The target is the rhodanese domain of human dual specificity protein phosphatase 16: GTEKVLLIDSRPFVEYNTSHILEAININCSKLMKRRLQQDKVLITELIQHSAKHKVDIDCSQKVVVYDQSSQDVASLSSDCFLTVLLGKLEKSFNSVHLLAGGFAEFSRCFPGLCE

The starting antibody Fv has heavy (H:) and light (L:) chains, each numbered sequentially: VH: QVQLQQSGPRLVRPSQTLSLTCAISGDSTSTSAGRWSWIRQSPSRGLEWLGRTNLLSGSGNDYAVSVKSRITVNPDTSRNQFTLQLNSVTPEDTALYYCAREVFENFAFAIWGQGTLVTVSS VL: QSALTQPASVSGSPGQSITISCTGTSSEIGNSEEVSWYQQHPDKAPKVLLYEVSKRPSGVSSRFSGSKSGNTASLTISGLQAEDQADYHCSSETSRVGEVFGGGTKLTVL

Here is the predicted structure of the unmutated complex.
């Protein structure tokens, strides 16, 4: 297709492994890797490819949707939390970046059949 | 396990282009991970990183400032290899050239080619 | 651009401990966690000994340890053995284009 949605689960791996939205790629990293991302030693596109085990082609025209467990909006996030850093880096590389309001908690309650 | 095999000429004349190839073998899933670099070694400068490429789509190449105007590192995913081109060489470019894999998770150069001694001389 | 500073040579006797220093700027060493060490025997490619200052890859002896204080990283080899005779290189990544190596240290085991 002409447009693909890149769905990113920003929760720790143990939560992702327990249950996540179908087709979501888990992007979470150590404090050291977060610092490397902030320092531009690692590019967000490299991290996505690594996390997807190199099975995803990256296209800046893709829509990107990111979720955590329960956040409602970007304004309530602390300035240095991982999700804030991740969203900022994604916005520099992709034309369309969105936070899934209510996170996995709300999505899984409303659409349990779309989670695995 | 990933292995790197280098090839290319060992003698290059001044002002010409130095071209080397690094062939990657082993698990194809692991060949897409990390960064793929050229590093050279000479008695006067020791080890010197030159540049890197990503074999998958995404971010482009990174080059050391000292050679940025003369260097190109090209991925060739169809042949599972990458190349070094260094233009306008001088005798100062005489060195033992290595390709290496920089491991994404820890930034170490963990896998190295066998090395190619390139002499730049008329 | 300057290389990280290492002593040109160090020596020790079997069974002793030796330390090789690697000094740079704050951006090269003090504020960087991407400090690595490589061992290189004659006519061989370098082999990684340590990464992230002090972490050992699988298969590397616990006799090799690393630390960092201020703008100096250190490689310590305890229980020195004849096969440790080699060149040792430190490295740091200061930015995406700031990969730098030290000048190298020749270790002689007497």
């Amino acid at each position: 297709g002409t447009e693909k949605v890149l769905l990113i689960d920003s929760r720790p791996f143990v939560e992702y492994n327990t249950s996540h939205i179908l087709e979501a790629i888990n992007i979470n990293c150590s404090k050291l890797m977060k610092r490397r991302l902030q320092q531009d030693k690692v590019l967000i596109t490299e991290l996505i490819q690594h996390s997807a085990k190199h099975k995803v082609d990256i296209d800046c025209s893709q829509k990107v949707v990111v979720y955590d467990q329960s956040s409602q909006d970007v304004a309530s996030l602390s300035s240095d939390c991982f999700l804030t850093v991740l969203l900022g880096k994604l916005e520099k590389s992709f034309n369309s970046v969105h936070l899934l309001a209510g996170g996995f908690a709300e999505f899984s309650r409303c659409f349990p059949g779309l989670c695995e | 396990q990933v292995q790197l095999q280098q090839s290319g000429p060992r003698l290059v004349r001044p002002s010409q282009t130095l071209s080397l190839t690094c062939a990657i073998s082993g698990d194809s899933t692991s060949t897409s991970a990390g960064r793929w670099s050229w590093i050279r070694q000479s008695p006067s400068r020791g080890l010197e990183w030159l540049g890197r490429t990503n074999l998958l789509s995404g971010s482009g190449n990174d080059y050391a400032v000292s050679v940025k105007s003369r260097i190109t590192v090209n991925p060739d995913t169809s042949r599972n290899q990458f190349t070094l081109q260094l233009n306008s060489v001088t005798p100062e470019d005489t060195a033992l050239y290595y390709c290496a894999r920089e491991v994404f998770e820890n930034f170490a150069f963990a896998i190295w080619g066998q090395g190619t001694l390139v002499t730049v001389s008329s | 651009q300057s290389a990280l500073t290492q002593p040109a040579s160090v020596s020790g006797s079997p069974g002793q401990s030796i330390t090789i220093s690697c000094t740079g700027t704050s951006s090269e060493i003090g504020n960087s966690e991407e400090v690595s060490w490589y061992q290189q025997h004659p006519d061989k490619a370098p082999k990684v000994l340590l990464y992230e200052v002090s972490k050992r890859p699988s298969g590397v002896s616990s006799r090799f340890s690393g630390s960092k204080s201020g703008n100096t990283a250190s490689l310590t080899i305890s229980g020195l053995q004849a096969e440790d005779q080699a060149d040792y290189h430190c490295s740091s990544e200061t930015s995406r284009v700031g990969e730098v190596f030290g000048g190298g240290t020749k270790l002689t085991v007497l």

Every structure and every effect on binding described here is predicted by computation, and none is measured.

The first design is H:S32I/H:L56I. Both original residues rest on target H54 (target residues carry no prefix); H:S32 also hydrogen-bonds to it through the backbone, and H:L56 touches Q49. The design ranks about level with the start, which remains the running best. H:I32 reaches Q49, H54 and K55, and H:I56 covers T45, E46, Q49 and I58. The loss of backbone hydrogen bonds from H:S32 and H:S57 may offset this wider packing.

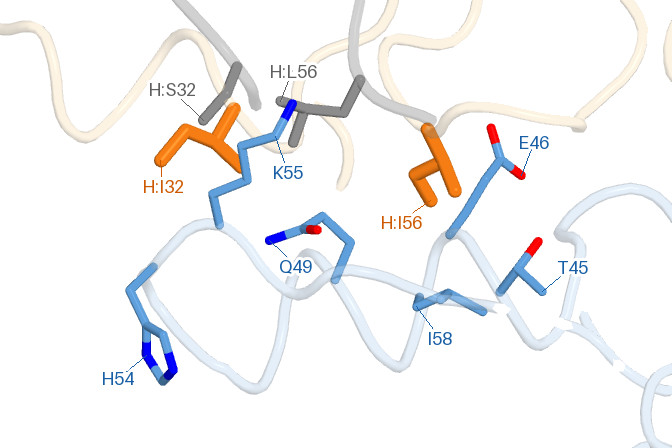
H:L56I and H:S32I beside target T45, E46, Q49, H54, K55 and I58, with old side chains gray, new ones orange and target residues blue. Here and below, any dashes link polar atoms that lie close in one sampled model; the text follows the consensus of the predictions, so the two can differ.

In H:F104I/L:E33D, the phenylalanine being replaced lies against M33, V42, E46, L47 and H50, and the glutamate against L32. Predicted stability is essentially unchanged, and neither edit is kept. H:I104 gives up L47 but adds a backbone hydrogen bond to R36, while L:D33 keeps L32 and pairs with target R35. This partly hydrophobic patch apparently does not require an aromatic ring.

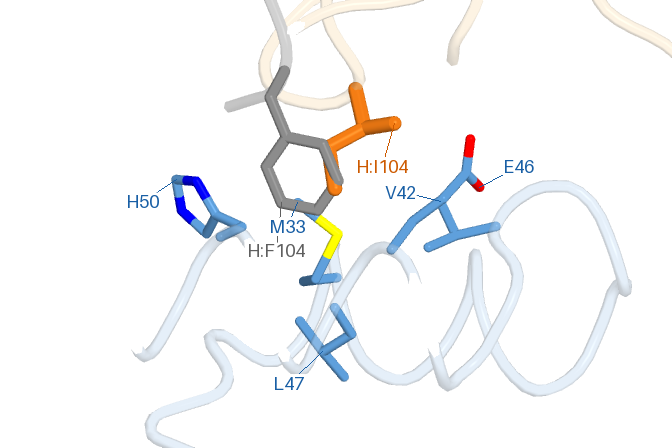
H:F104I among target M33, V42, E46, L47 and H50.

L:E34W/L:R96K changes two charged residues. L:E34 forms salt bridges with R36 and K41, while L:R96 bridges to E46, hydrogen-bonds to the K41 backbone and touches D40 and L43. The pair is predicted to destabilize the complex greatly and is dropped. No reliable pose emerges. Putting a bulky neutral ring where an acid met two basic residues is a plausible cause, although the lysine may contribute.

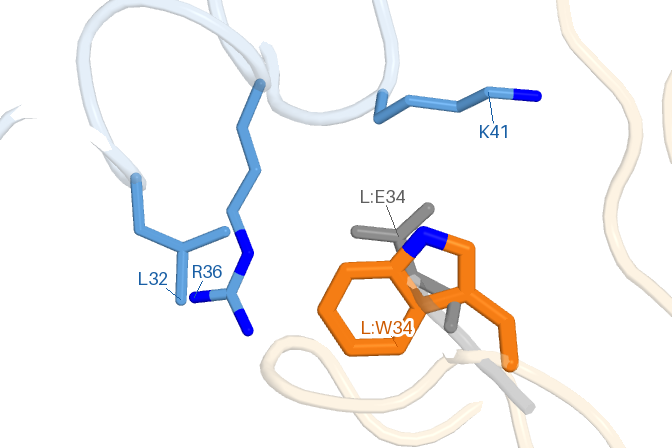
L:E34W near target L32, R36 and K41.

H:S57H/L:R96W replaces the same arginine, together with a CDR-H2 serine whose backbone hydrogen-bonds to Q49. It ranks far worse than the running best. The binder cannot be placed with confidence, so contacts do not explain the result. Tryptophan cannot reproduce the salt bridge to E46 and may be hard to fit, but either edit could be responsible.

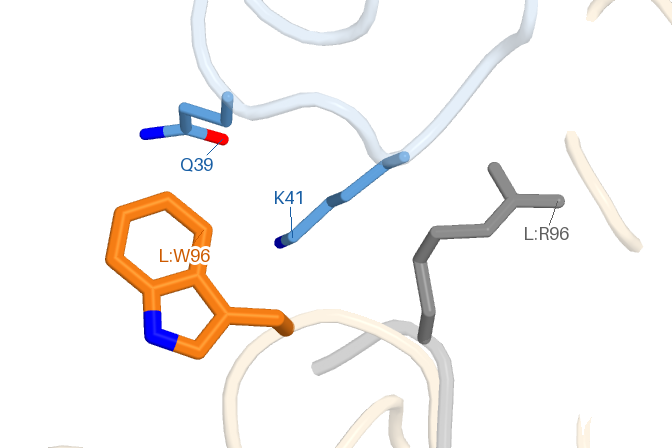
L:R96W with target Q39 and K41.

H:L56T/L:E52Q alters the leucine that touches Q49 and H54 and a CDR-L2 glutamate that touches L32 and pairs with R36. The computed effect is about neutral, and the start is retained. H:T56 trades its packing for a backbone hydrogen bond to Q49, and L:Q52 stays on L32 without the salt bridge. That bridge seems dispensable here, perhaps because L:E34 still pairs with R36.

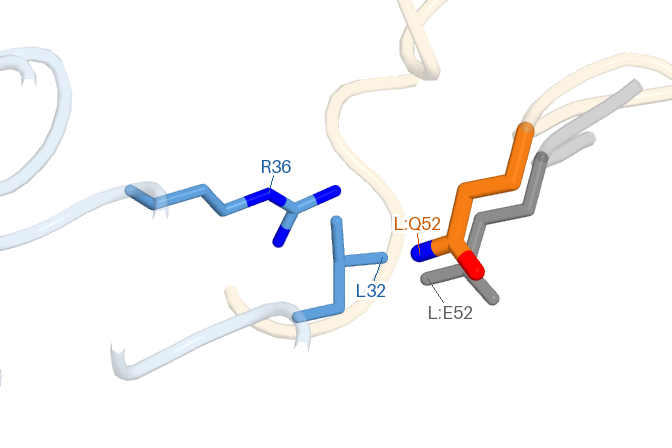
L:E52Q beside target L32 and R36.

In H:G34N/H:N54Y/L:T94G/L:R96Y, only the arginine starts with substantial contacts; H:G34 grazes H54, H:N54 grazes E46 and Q49, and L:T94 grazes K41. The ranking hardly moves, and the edits are set aside. In a shifted pose, H:Y54 lies on L43 and E46 and the L:G94 backbone hydrogen-bonds to K41, while H:N34 and L:Y96 make no lasting contact. L:R96 thus appears replaceable, possibly because the new contacts compensate.

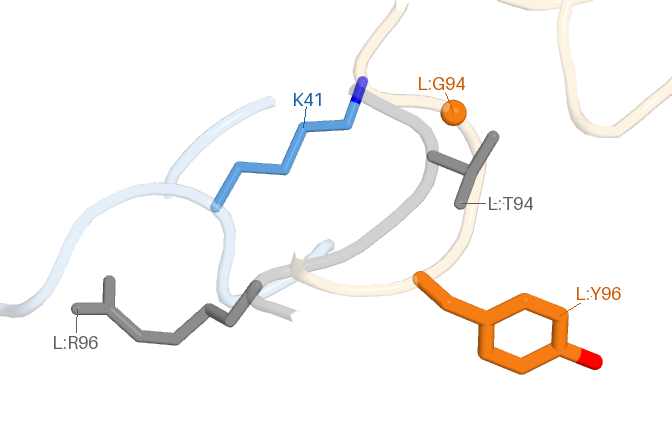
L:R96Y and L:T94G with target K41.

H:F104I/L:E34D/L:S95R edits the phenylalanine on the M33 and V42 patch, the glutamate paired with R36 and K41, and a CDR-L3 serine that only brushes K41. The combination is predicted to stabilize the complex and becomes the running best. H:I104 contacts M33, V42 and E46 and bonds to R36 through its backbone, and L:D34 keeps both salt bridges. L:R95 hydrogen-bonds to the Q39 backbone and pairs with D40. This added charge pair may explain the gain, although no edit is tested alone.

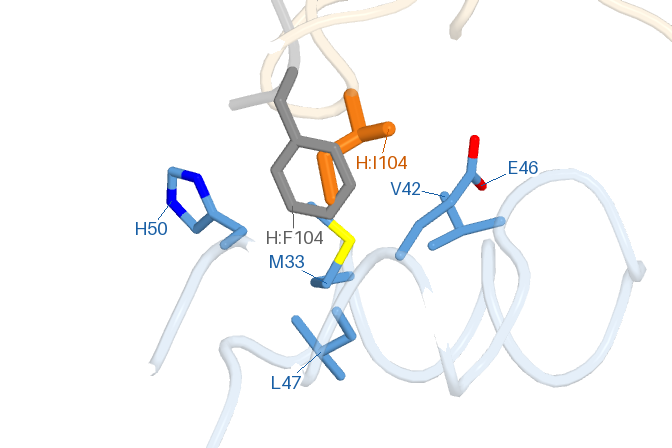
H:F104I with target M33, V42, E46, L47 and H50.

H:S32I/H:N54Y enlarges two residues that now make only glancing contact, with H54 and E46 respectively. It is expected neither to help nor to hurt, and is not adopted. H:I32 settles against H54, H:Y54 covers L43 and E46, and H:S59 gains a hydrogen bond to T45. The contacts do not show why these additions bring no benefit.

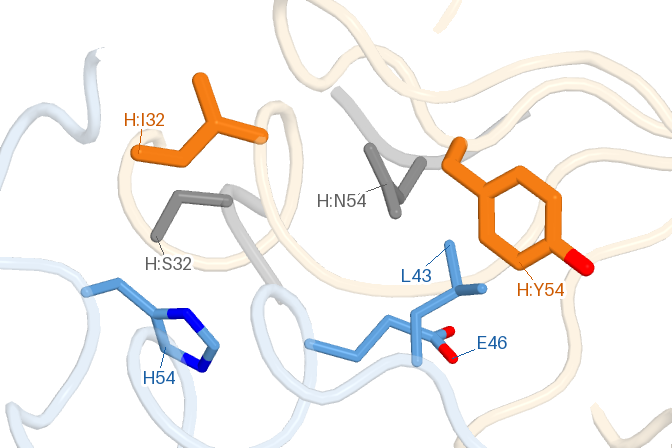
H:N54Y and H:S32I beside target L43, E46 and H54.

Next is H:T29N/H:I104R/L:S32Q/L:R95H. H:T29 has no steady partner, H:I104 sits on M33, V42 and E46, L:S32 hydrogen-bonds to K41, and L:R95 engages Q39 and D40. The set is computed to be strongly unfavorable and is discarded. With no dependable pose, the cause is uncertain. Arginine at H:104 would bring positive charge onto hydrophobic residues near R36, and a mostly neutral histidine at L:95 would pair poorly with D40.

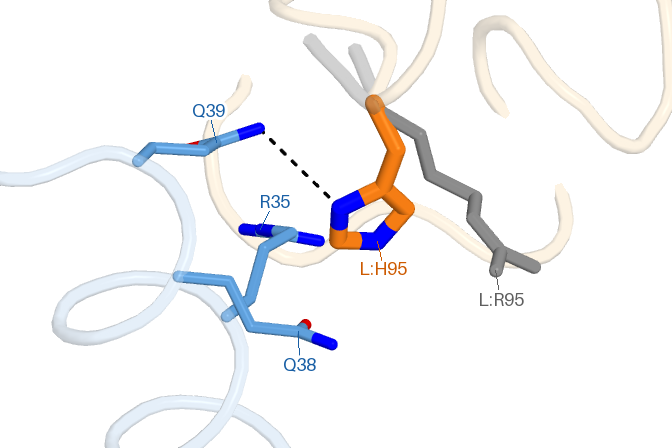
L:R95H with target R35, Q38 and Q39.

H:N54Y/H:L56I/L:R96G/L:V97G changes CDR-H2 and CDR-L3 together. In the running best, H:N54 grazes E46, H:L56 touches Q49, L:R96 touches only D40, and L:V97 has no stable contact. The design ranks slightly better, and all four edits are carried forward. H:Y54 covers L43 and E46, H:I56 spans T45, E46, Q49 and I58, and H:S59 bonds to T45. L:G96 and L:G97 form backbone-to-backbone hydrogen bonds with Q39 and D40 respectively. Flexible glycines may let the loop approach the target's main chain, though their share of the small gain is unknown.

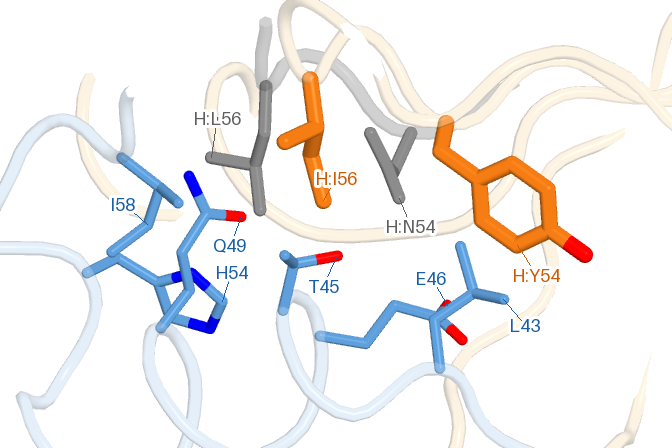
H:L56I and H:N54Y among target L43, T45, E46, Q49, H54 and I58.

In H:R35S/H:Y54R/L:T94L, the outgoing arginine pairs with E46 and hydrogen-bonds to the K41 backbone, the tyrosine lies on L43 and E46, and the threonine brushes K41. These edits are expected to hurt considerably and are not kept. The pose shifts: H:S35 loses steady contact, H:R54 takes over the E46 bridge and bonds to the D40 and K41 backbones, and the L:L94 backbone bonds to K41. H:I56 leaves T45 and Q49, suggesting that the relocated arginine cannot hold the same alignment.

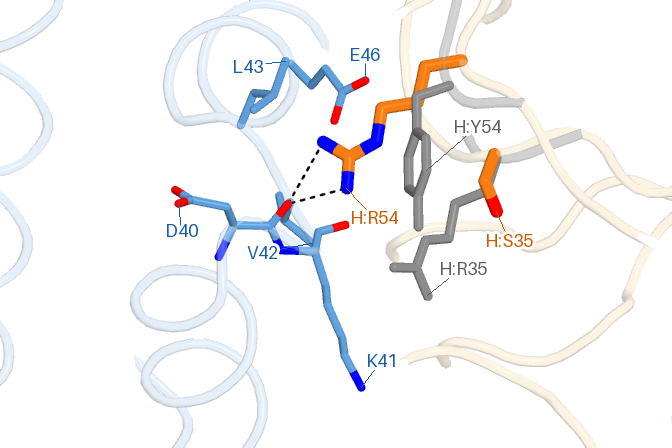
H:Y54R and H:R35S with target D40, K41, V42, L43 and E46.

H:S32V/H:E105G/L:D34E involves a serine that skims H54, a CDR-H3 glutamate that hydrogen-bonds to H50 and, through its backbone, to R36, and the aspartate bridging R36 and K41. A large destabilization is predicted, so the running best stands. In the shifted pose, H:V32 has no steady partner, H:G105 merely grazes M33, and L:E34 bridges only R36. Since the start also has L:E34, losing the H50 contact and loosening CDR-H3 seems the likelier cause.

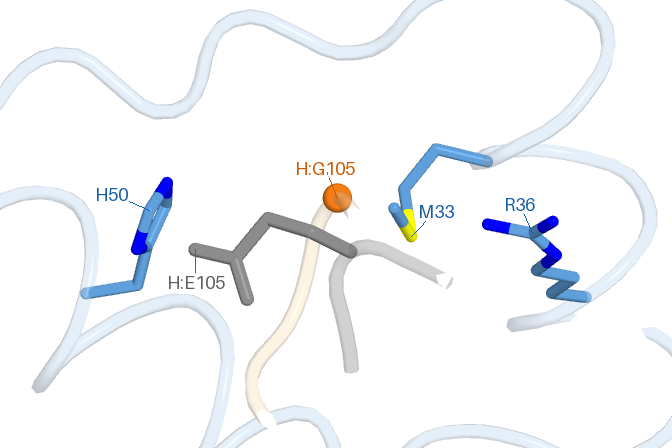
H:E105G near target M33, R36 and H50.

H:A33L/H:R35S/L:E33D/L:E93R replaces the alanine against H54, the arginine holding K41 and E46, and glutamates touching L32 and K41 respectively. It ranks far below the running best. The binder docks differently, with H:L33 on V42 and H50, H:S35 just reaching R36, and L:D33 paired with K31. L:R93 touches L32 and lies close to target R35 and R36. Charge repulsion there and the missing E46 bridge may both contribute.

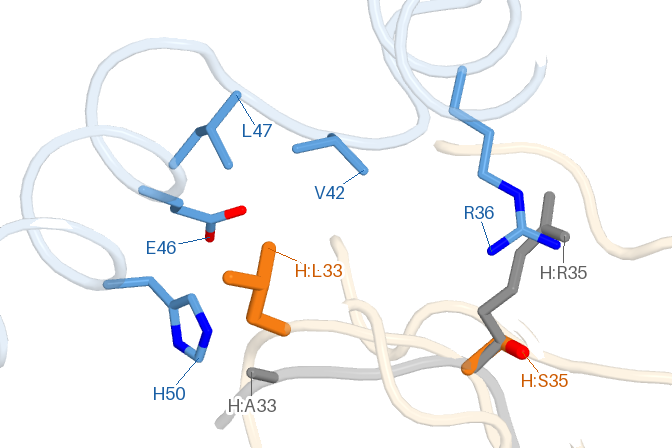
H:A33L and H:R35S with target R36, V42, E46, L47 and H50.

H:A33L/H:R35S/H:Y54R/H:F107L changes the same alanine and arginine, the tyrosine on L43 and E46, and a CDR-H3 phenylalanine against R36, K41 and V42. The result is computed to be highly unfavorable, and the edits are dropped. No trustworthy pose is available to interpret, but the outcome again suggests that arginine at H:54 does not substitute for H:R35.

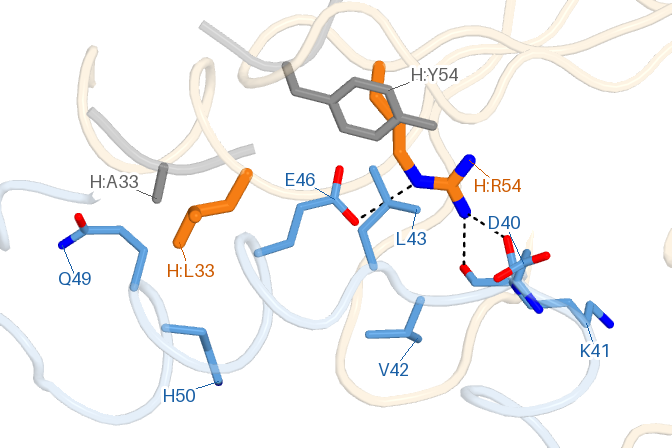
H:Y54R and H:A33L with target D40, K41, V42, L43, E46, Q49 and H50.

H:S32I/H:F107L edits the serine at the edge of H54 and the phenylalanine on R36, K41 and V42. This design ranks better and becomes the running best. H:I32 still only grazes H54, and H:L107 keeps R36 and K41 but loses V42. Meanwhile L:D34 gains packing against R36, and L:E52 against L32. The smaller leucine may let the light chain settle closer. H:S32I appears earlier in two neutral designs, which points toward the leucine without isolating it.

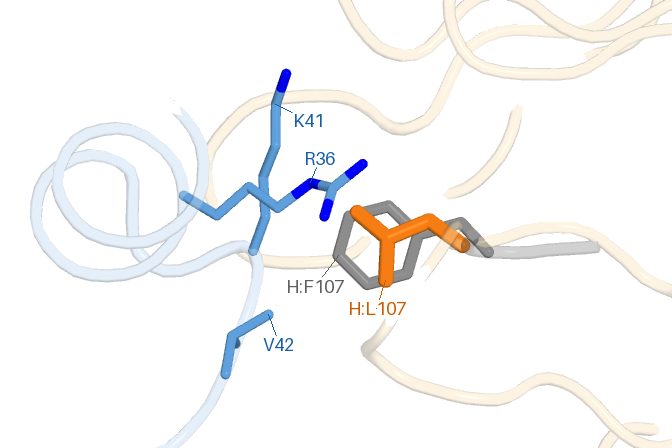
H:F107L beside target R36, K41 and V42.

In H:R35S/H:S59A/H:V103T, the original arginine engages K41 and E46, the serine hydrogen-bonds to T45, and the valine makes no persistent contact. The edits are predicted to destabilize the complex severely and are rejected. The pose is too uncertain to assign contacts. Removing polar links to both T45 and E46 is a reasonable explanation, consistent with the other designs containing H:R35S.

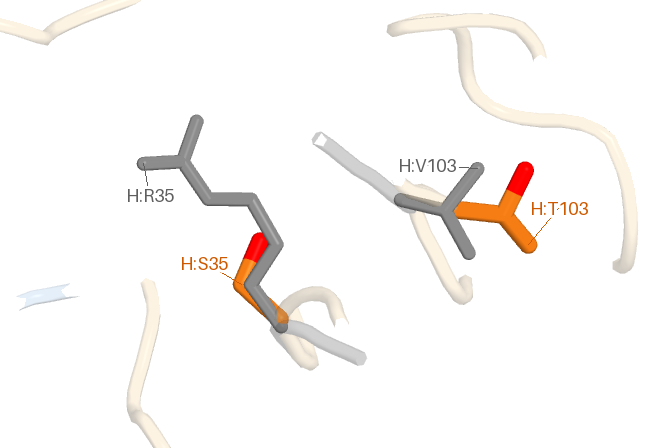
H:R35S and H:V103T, with no target residue near enough to be drawn.

H:A33L/H:S59A/L:E33D alters the alanine on H54, the serine bonded to T45, and a glutamate that now touches L32 and pairs with target R35. It ranks far worse, leaving the running best unchanged. The binder takes a different pose, in which H:L33 brushes L32, H:A59 brushes K41, and L:D33 sits near the like-charged D80. Leucine may be too large for the alanine's place against H54, although the other edits could also matter.

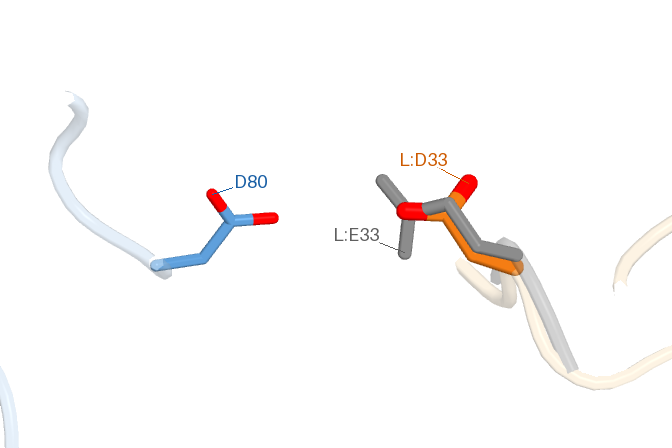
L:E33D with target D80.

The best design overall carries H:S32I/H:N54Y/H:L56I/H:F104I/H:F107L and L:E34D/L:S95R/L:R96G/L:V97G. It ranks far better than the start, and its interface is predicted with moderate confidence. Its sequence is: VH: QVQLQQSGPRLVRPSQTLSLTCAISGDSTSTIAGRWSWIRQSPSRGLEWLGRTYLISGSGNDYAVSVKSRITVNPDTSRNQFTLQLNSVTPEDTALYYCAREVIENLAFAIWGQGTLVTVSS VL: QSALTQPASVSGSPGQSITISCTGTSSEIGNSEDVSWYQQHPDKAPKVLLYEVSKRPSGVSSRFSGSKSGNTASLTISGLQAEDQADYHCSSETRGGGEVFGGGTKLTVL

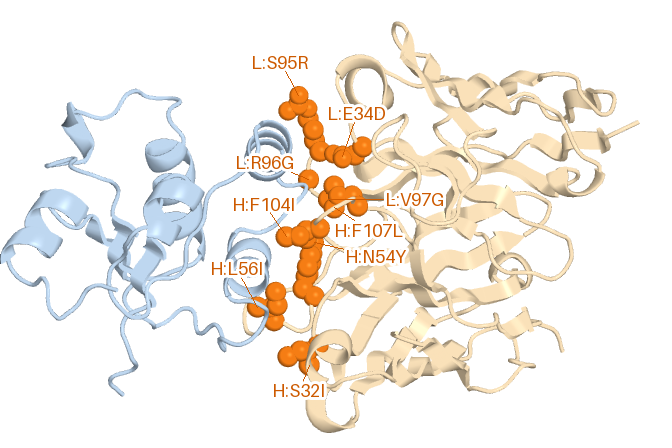
The whole final complex, with the target pale blue, the binder pale orange and side chains that differ from the start as orange spheres.

The predictions favor a binder that combines moderate hydrophobic packing with matched charges. In CDR-H3, they favor aliphatic side chains at H:104, against M33, V42 and L47, and at H:107, against R36 and K41, with H:E105 hydrogen-bonding to H50. Target E46 is best met by H:R35, which also holds the K41 backbone. Around it, the best design places tyrosine at H:54, isoleucine at H:56 and a serine hydroxyl at H:59 for T45, although added CDR-H2 packing also occurs in neutral designs.

On the light chain, the favored arrangement sets acids at L:33, L:34 and L:52 against target R35, R36 and K41, with the charge at L:52 apparently optional. In CDR-L3, it has arginine at L:95 against Q39 and glycines at L:96 and L:97 bonding to the Q39 and D40 backbone.

The predictions disfavor designs that remove H:R35 or H:E105, enlarge H:A33 to leucine, put arginine at H:104 or L:93, or put tryptophan at L:34 or L:96. Each of these edits appears only alongside others, so the warnings are inferences, best supported for the repeatedly tried H:R35S and H:A33L.